# Designing a minibinder for an Acinetobacter winged helix protein

A tyrosine sits on one helix of the target, offering an aromatic ring and a hydroxyl group near a phenylalanine and two isoleucines. The target is a winged helix domain-containing protein from the Acinetobacter calcoaceticus/baumannii complex, and its prospective partner is a 63-residue minibinder with two helices.

Target sequence: LREFSILFARIITSYQVEIEVEDLNAILSEGYELLLEPASRLLYTEQNGILKFWGNGEELPIVESFATQLKSIADGKSIPFNSELNNTDILENIVQLLNNSILMLLPPAE

Starting binder: SPRARRAARALQEFLAEQARKKEEILERHPGREGTPEFRRDPIRFRIHFRAAFLDLAERLARQ

Computed backbone of the complex, before any changes:
Amino acid sequence: LREFSILFARIITSYQVEIEVEDLNAILSEGYELLLEPASRLLYTEQNGILKFWGNGEELPIVESFATQLKSIADGKSIPFNSELNNTDILENIVQLLNNSILMLLPPAE
Amino acid sequence: SPRARRAARALQEFLAEQARKKEEILERHPGREGTPEFRRDPIRFRIHFRAAFLDLAERLARQ
Repeated sequence: LREFSILFARIITSYQVEIEVEDLNAILSEGYELLLEPASRLLYTEQNGILKFWGNGEELPIVESFATQLKSIADGKSIPFNSELNNTDILENIVQLLNNSILMLLPPAE
Repeated sequence: SPRARRAARALQEFLAEQARKKEEILERHPGREGTPEFRRDPIRFRIHFRAAFLDLAERLARQ
């Protein structure tokens, strides 16, 4: 178990290449899905039609145009990672959520 | 326990294989920092590793 933890840490720490918007543009047509990281907690409140989000205890700045889709993810759904998300403000939000390990991308089967 | 030892071995083998794949990616891109193709391999490895790890964890939980 200790050996597993050491090997895992080596993979994760050397894996610190940050994702950029251009990286996401390249995969929008490839059938990936966007979903919550299983080890993370994503919570939201809705007051007067305004959604606010917290990831792992910290408030997240979420653009309004992405809020409904992120609510679906917080409710346990995955969403298609496709051209409907191809908006610079939305992609910048997703990049931060991926780099902060709030969300993850799931590759298509095979 | 034999069950715990089998699970530990499977995890170790998985991590060793993933470390080898990452090393191969890094060896393919020496001195190509900043190119889109250099970023594609490490970024895709990052995405696919997480998904593969979850798949392994789910399979081990079924045993």

All structures here are models, and every effect on binding is an estimate that no experiment has tested. Each design makes substitutions in the incumbent, the best binder so far. The starting binder has no reliable placement on the target, so its contacts cannot be assigned.

1. What does phenylalanine in place of Arg46 do in the binder's second helix? Predicted binding is reduced. Trading a charge for an aromatic ring leaves the placement uncertain, with no contacts to explain the loss.

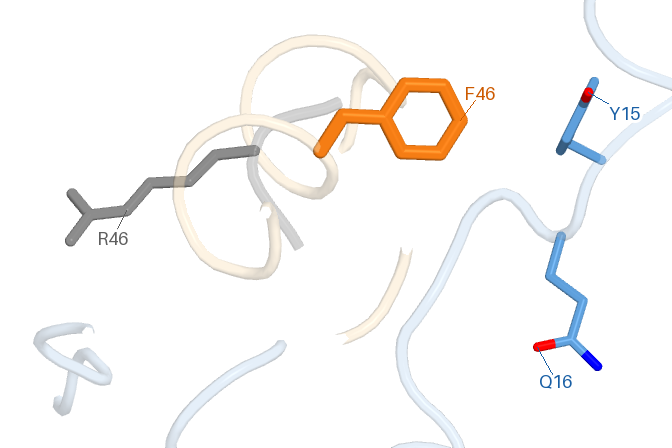
Phenylalanine (orange) in place of Arg46 (gray) near target Tyr15 and Gln16 (blue), with the old binder laid onto the new pose. The close-ups each come from a single predicted structure, whose polar contacts are dashed; some don't hold up in repeat predictions, and the text doesn't count them.

2. How does the same exchange fare earlier in that helix, with phenylalanine in place of Arg39? This design is predicted to bind worse, and it too finds no definite position.

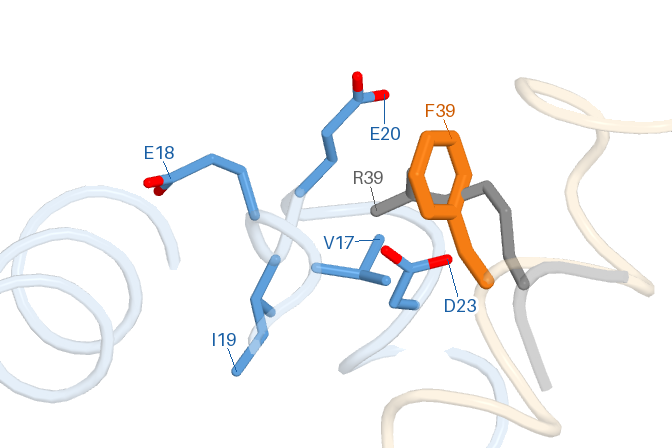
Phenylalanine in place of Arg39, near target Glu18, Glu20 and Asp23.

3. What about tyrosine in place of both Leu15, in the first helix, and Phe53, in the second? The modelled interface deteriorates. Each nonpolar side chain gives way to one bearing a hydroxyl, but neither can be singled out.

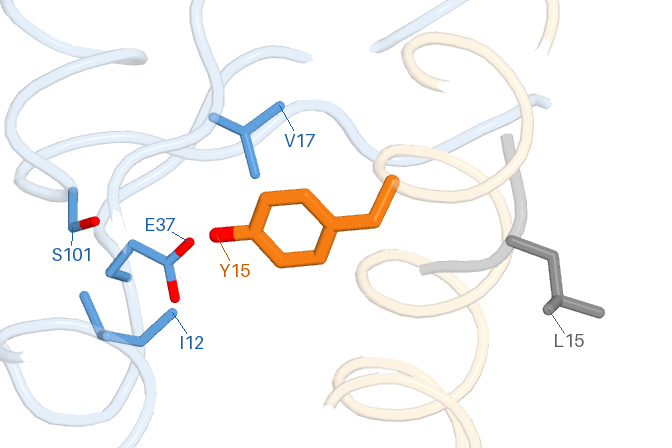
Tyrosine in place of Leu15 near target Ile12, Val17 and Glu37, with the old binder laid onto the new pose.

4. Does lysine in place of Arg44, in the second helix, matter? Predicted binding is essentially unchanged. The positive charge remains, as does the uncertain placement, and the substitution is not kept.

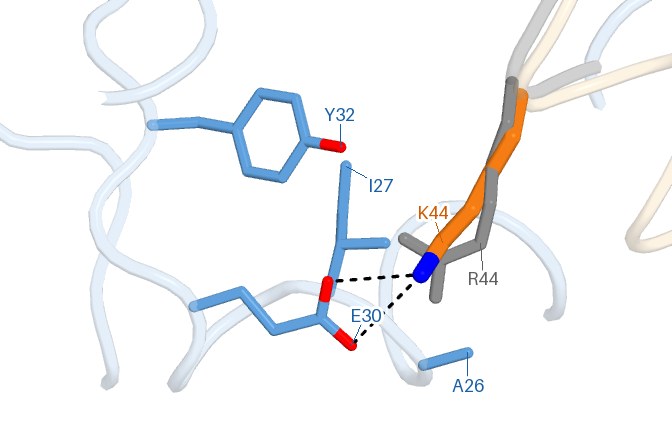
Lysine in place of Arg44, near target Glu30 and Tyr32.

5. What follows from glutamate in place of Gln12 and arginine in place of Ala16, both in the first helix, with phenylalanine in place of Arg46? The combination is predicted to bind worse. Its position is too doubtful to suggest why.

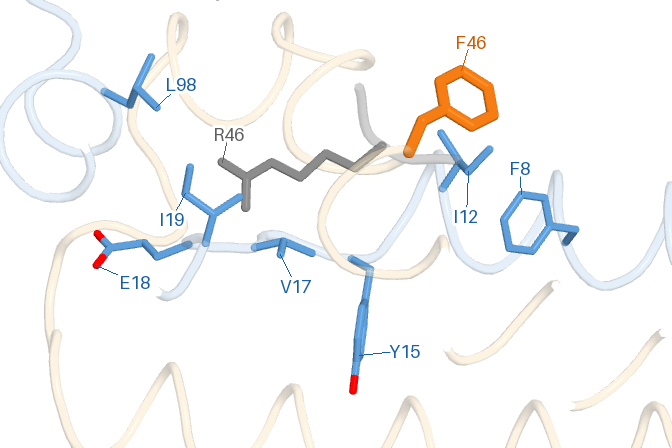
Phenylalanine in place of Arg46, near target Phe8, Ile12 and Tyr15.

6. How does the second helix take flexible methionine in place of aromatic Phe45? Predicted binding is reduced, again without interpretable contacts. The starting binder remains the incumbent.

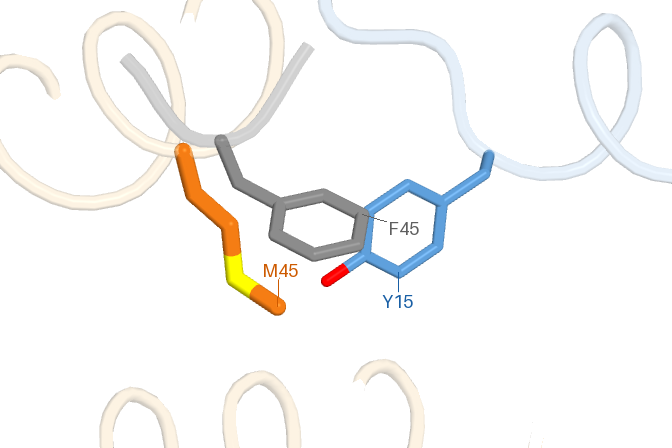
Methionine in place of Phe45, near target Tyr15.

7. What happens with leucine in place of Arg40, early in the second helix? The modelled interface improves, and this design becomes the incumbent. The binder now has a definite position, with Leu40 resting against target Asp23 and Ala26. A compact nonpolar side chain probably fits beside the alanine's methyl group better than a long, charged one.

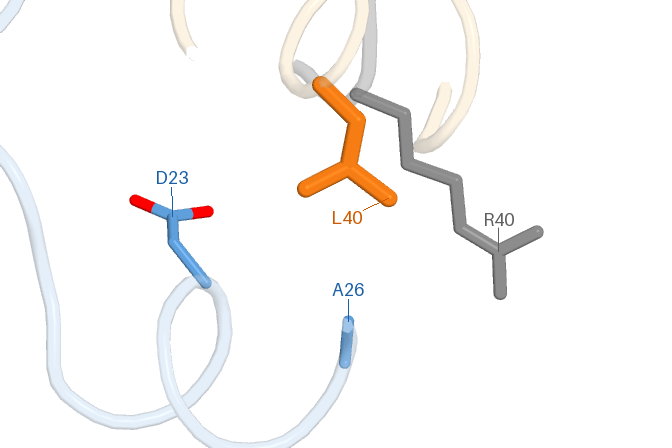
Leucine in place of Arg40, beside target Asp23 and Ala26.

8. Binder Gln12 makes no lasting contact with the target, so what does glutamate in its place do alone? Predicted binding is about the same, and the incumbent stays. Glu12 finds no steady partner either, which may be why its charge matters little.

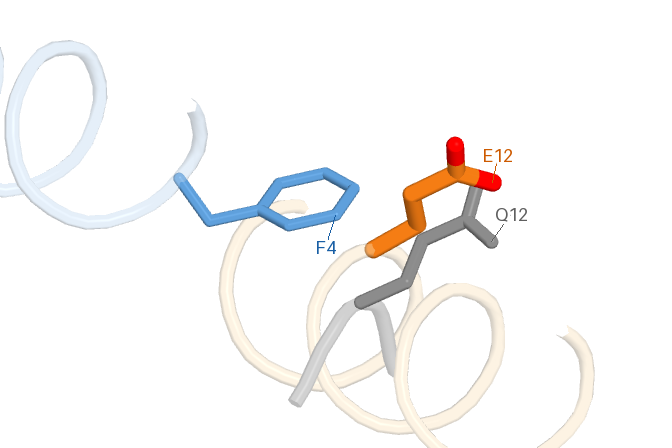
Glutamate in place of Gln12, near target Phe4.

9. What comes of valine in place of Ala19, glutamine in place of Lys22 and tryptophan in place of Arg50? In the first helix, Ala19 touches target Ile11, while Lys22 hydrogen-bonds to target Ser14 and lies against Tyr15. In the second, Arg50 forms a salt bridge with target Glu37. The design is predicted to bind far worse and loses its definite placement. Crowding or the loss of polar partners could be responsible, but the three effects cannot be separated.

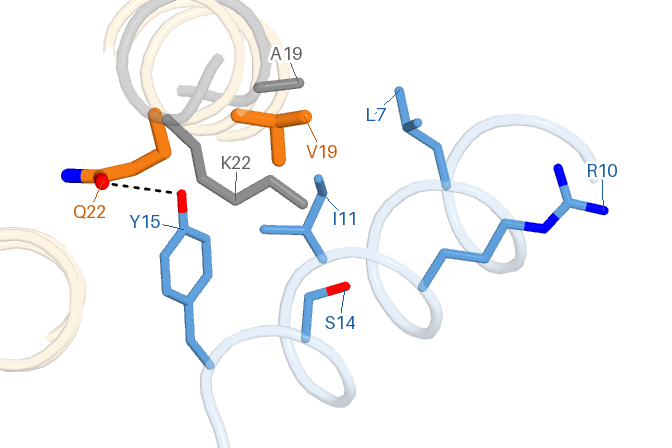
Glutamine in place of Lys22 and valine in place of Ala19, near target Ile11, Ser14 and Tyr15.

10. Does phenylalanine in place of Pro2, which begins the first helix and has no regular target partner, make a difference? The modelled interface holds about level, and proline stays. The ring likewise makes no lasting contact, apparently being too distant.

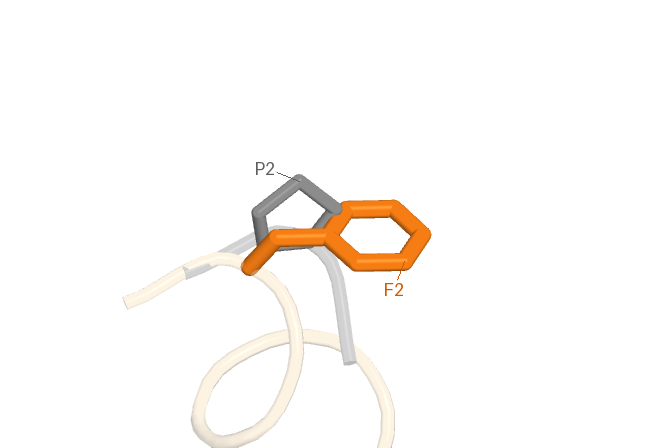
Phenylalanine in place of Pro2, with no target residue close enough to draw.

11. What if leucine stands in place of Lys22, the partner of target Ser14 and Tyr15? Predicted binding is improved, giving a new incumbent. Leu22 lies against target Arg10, and binder Arg46 gains a hydrogen bond to the backbone of target Ser14. Meanwhile, binder Leu11 leaves target Phe4, and binder Leu15 leaves target Phe8 and Ile11. Leucine may suit this largely nonpolar target helix, including the hydrocarbon stem of Arg10, well enough to offset those losses.

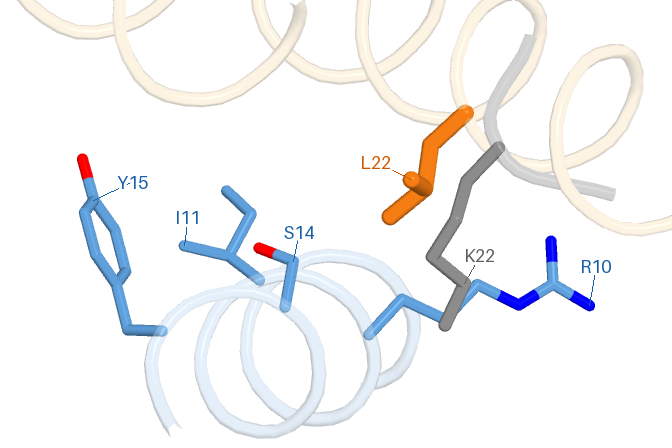
Leucine in place of Lys22, near target Arg10, Ile11, Ser14 and Tyr15.

12. How does the second helix respond to arginine in place of His48 and histidine in place of Arg50? His48 hydrogen-bonds to target Tyr32 and touches Pro107, while Arg50 pairs with target Glu37. The design is predicted to bind better, and both substitutions carry forward. Arg48 stays against Pro107, and His50 hydrogen-bonds to Glu37 while meeting target Met104. Binder Phe45 also reaches target Ile11, as binder Leu15 parts from target Leu7. Histidine may usefully combine a polar bond with ring packing, though either substitution could supply the gain.

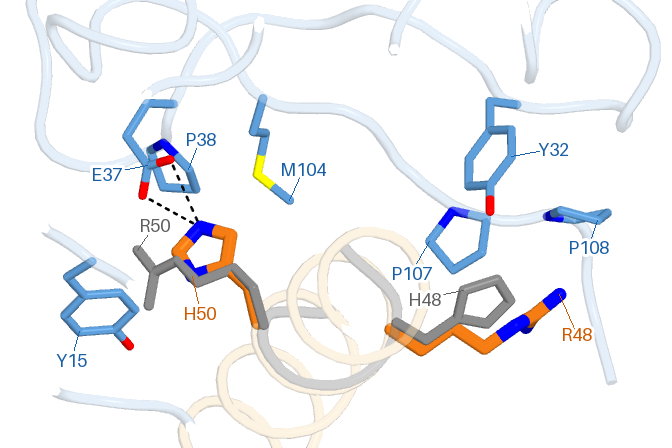
Histidine in place of Arg50 and arginine in place of His48, near target Tyr32, Glu37, Met104 and Pro107.

13. What is the effect of aspartate in place of Leu40 and arginine in place of Ala57? Leu40 sits against target Asp23 and Ala26, whereas Ala57, further along the second helix, has no steady partner. Predicted binding is sharply reduced, and the placement becomes uncertain. Repulsion between the new aspartate and target Asp23 is a plausible cause, although Arg57 may contribute.

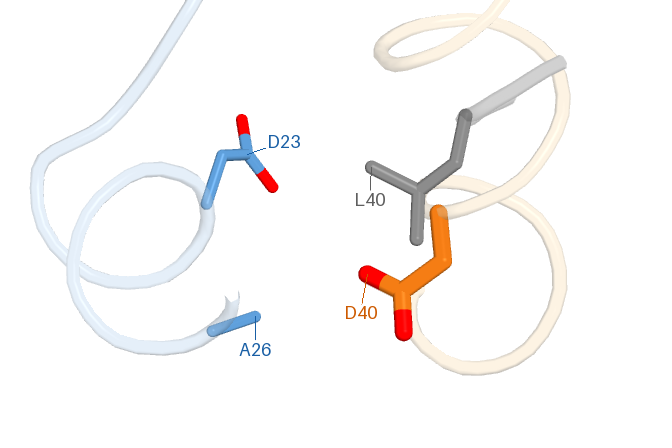
Aspartate in place of Leu40, beside target Asp23 and Ala26.

14. What does a charge reversal do, with arginine in place of Glu58, a second-helix residue without lasting target contact? The modelled interface deteriorates, so glutamate stays. Arg58 is equally unengaged, and binder Arg46 adds a contact with target Ser14. These contacts do not explain the loss.

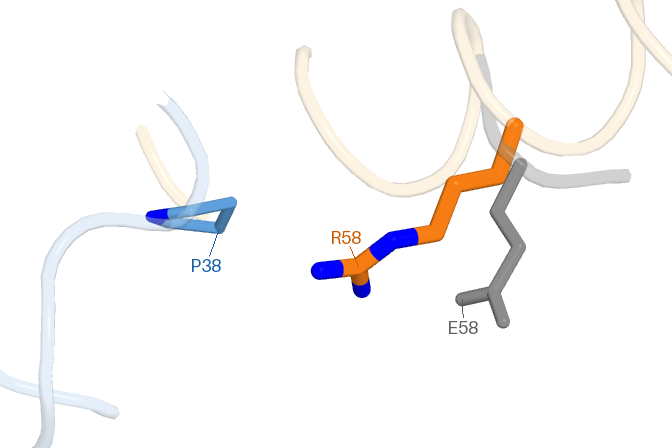
Arginine in place of Glu58, near target Pro38.

15. What about glutamate in place of Gln12, methionine in place of Pro42 and phenylalanine in place of Arg46? Of these, only Arg46 steadily engages the target, bonding to the Ser14 backbone and leaning on Tyr15. Predicted binding is improved, and the design becomes the incumbent. The binder shifts: Glu12 meets target Leu1, Met42 meets target Tyr15, and Phe46 lies against target Ile12 and Tyr15. Binder Gln18, Ala19 and Leu22 gather around target Phe8, while binder Leu15, Arg39 and Phe45 lose packing against target Phe4, Asp23 and Ile11, respectively. Nonpolar cover for Tyr15 may help, as may removing a proline from the second helix. Phe46 also appears in the unsuccessful designs 1 and 5, so any benefit from it probably depends on its surroundings.

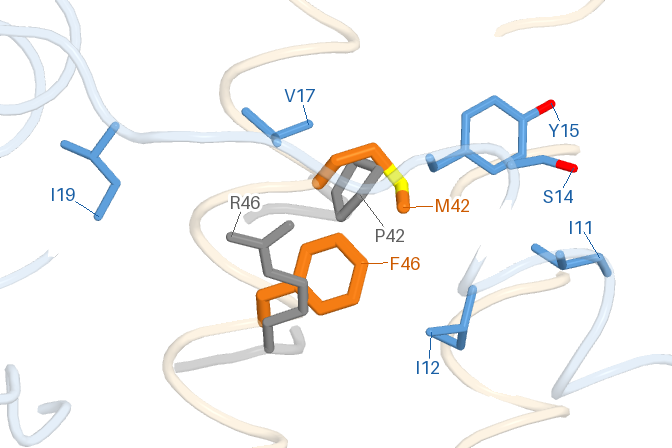
Phenylalanine in place of Arg46 and methionine in place of Pro42, near target Ile12, Ser14 and Tyr15.

16. How does the first helix take arginine in place of Ala16, which only grazes target Leu1, and alanine in place of Glu24, which has no steady partner? Predicted binding is effectively unchanged, and neither is kept. Arg16 reaches target Phe4, and binder Leu15 gains target Phe4 and Ser5. However, binder Leu22 loses target Phe8 and Ile11, and binder Phe45 also leaves Phe8, so gains and losses may cancel.

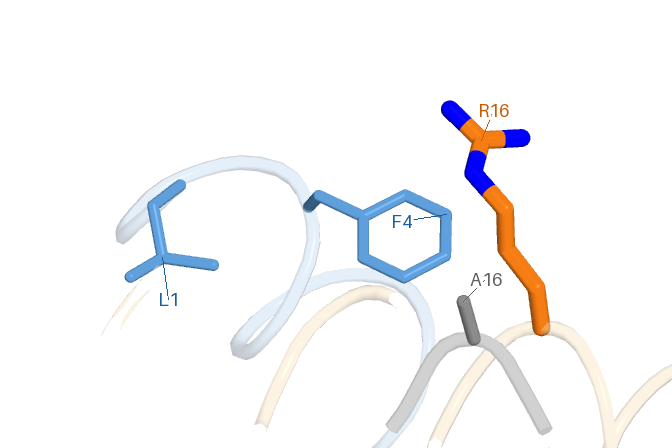
Arginine in place of Ala16, near target Leu1 and Phe4.

17. What results from lysine in place of Phe49 and isoleucine in place of Leu54, both in the second helix? Phe49 touches target Phe8, and Leu54 touches target Pro38 and Met104. The design is predicted to bind about as well, so the incumbent stands. Lys49 lies along target Phe8 and Ile12, and Ile54 keeps leucine's partners. Binder His50 adds packing against target Glu37, but binder Leu22 and Phe45 leave Phe8, and binder Ile47 leaves target Pro107. Lysine's hydrocarbon stem may partly stand in for the ring.

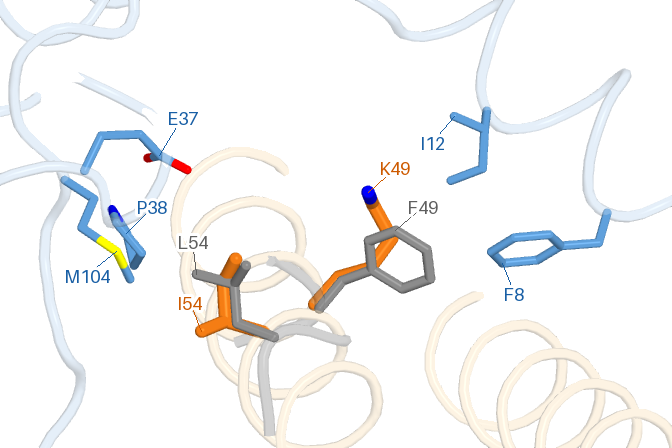
Isoleucine in place of Leu54 and lysine in place of Phe49, near target Phe8, Ile12, Pro38 and Met104.

The best binder overall is design 15, which is predicted to bind far better than the start: SPRARRAARALEEFLAEQARKLEEILERHPGREGTPEFRLDMIRFFIRFHAAFLDLAERLARQ

It carries forward Glu12, Leu22, Leu40, Met42, Phe46, Arg48 and His50, and its interface is modelled with confidence.

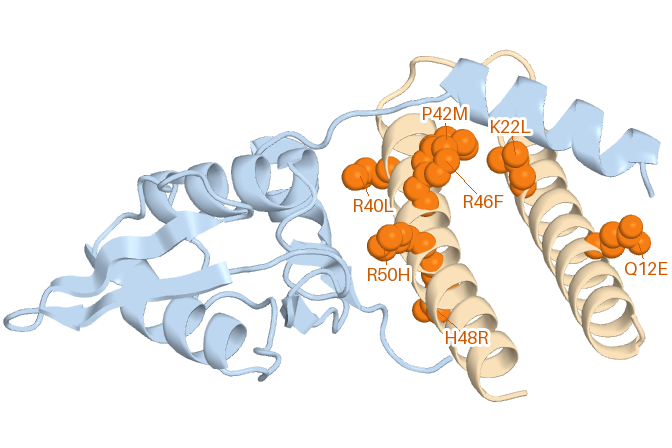
The final complex, with the target pale blue, the binder pale orange and side chains that differ from the start as orange spheres.

The predictions favor nonpolar cover for the target helix bearing Phe8, Ile11, Ile12 and Tyr15. Binder Leu15, Ala19, Leu22, Phe45 and Phe49 surround the phenylalanine, while Leu26, Phe38, Met42 and Phe46 surround the tyrosine. Binder Ile47, Ala51 and Leu54 cover a second patch that includes target Pro38, Met104 and Pro107. The leucines at binder positions 22 and 40 have the clearest support, since each improves predicted binding as a lone substitution. Positions 49 and 54 tolerate some variation.

Around this core, the models favor complementary polar groups. Binder Arg39 pairs with target Glu20 and Asp23, binder Arg44 with target Glu30, and binder Arg48 with target Glu110, while binder His50 hydrogen-bonds to target Glu37. The predictions argue against a charged side chain at binder position 40, arginine at 58, and the combination of valine at 19, glutamine at 22 and tryptophan at 50. In the starting binder, they also disfavor phenylalanine at 39, methionine at 45 and paired tyrosines at 15 and 53. Phenylalanine at 46 is favored only as part of a combination, made in a binder that already has a settled position on the target.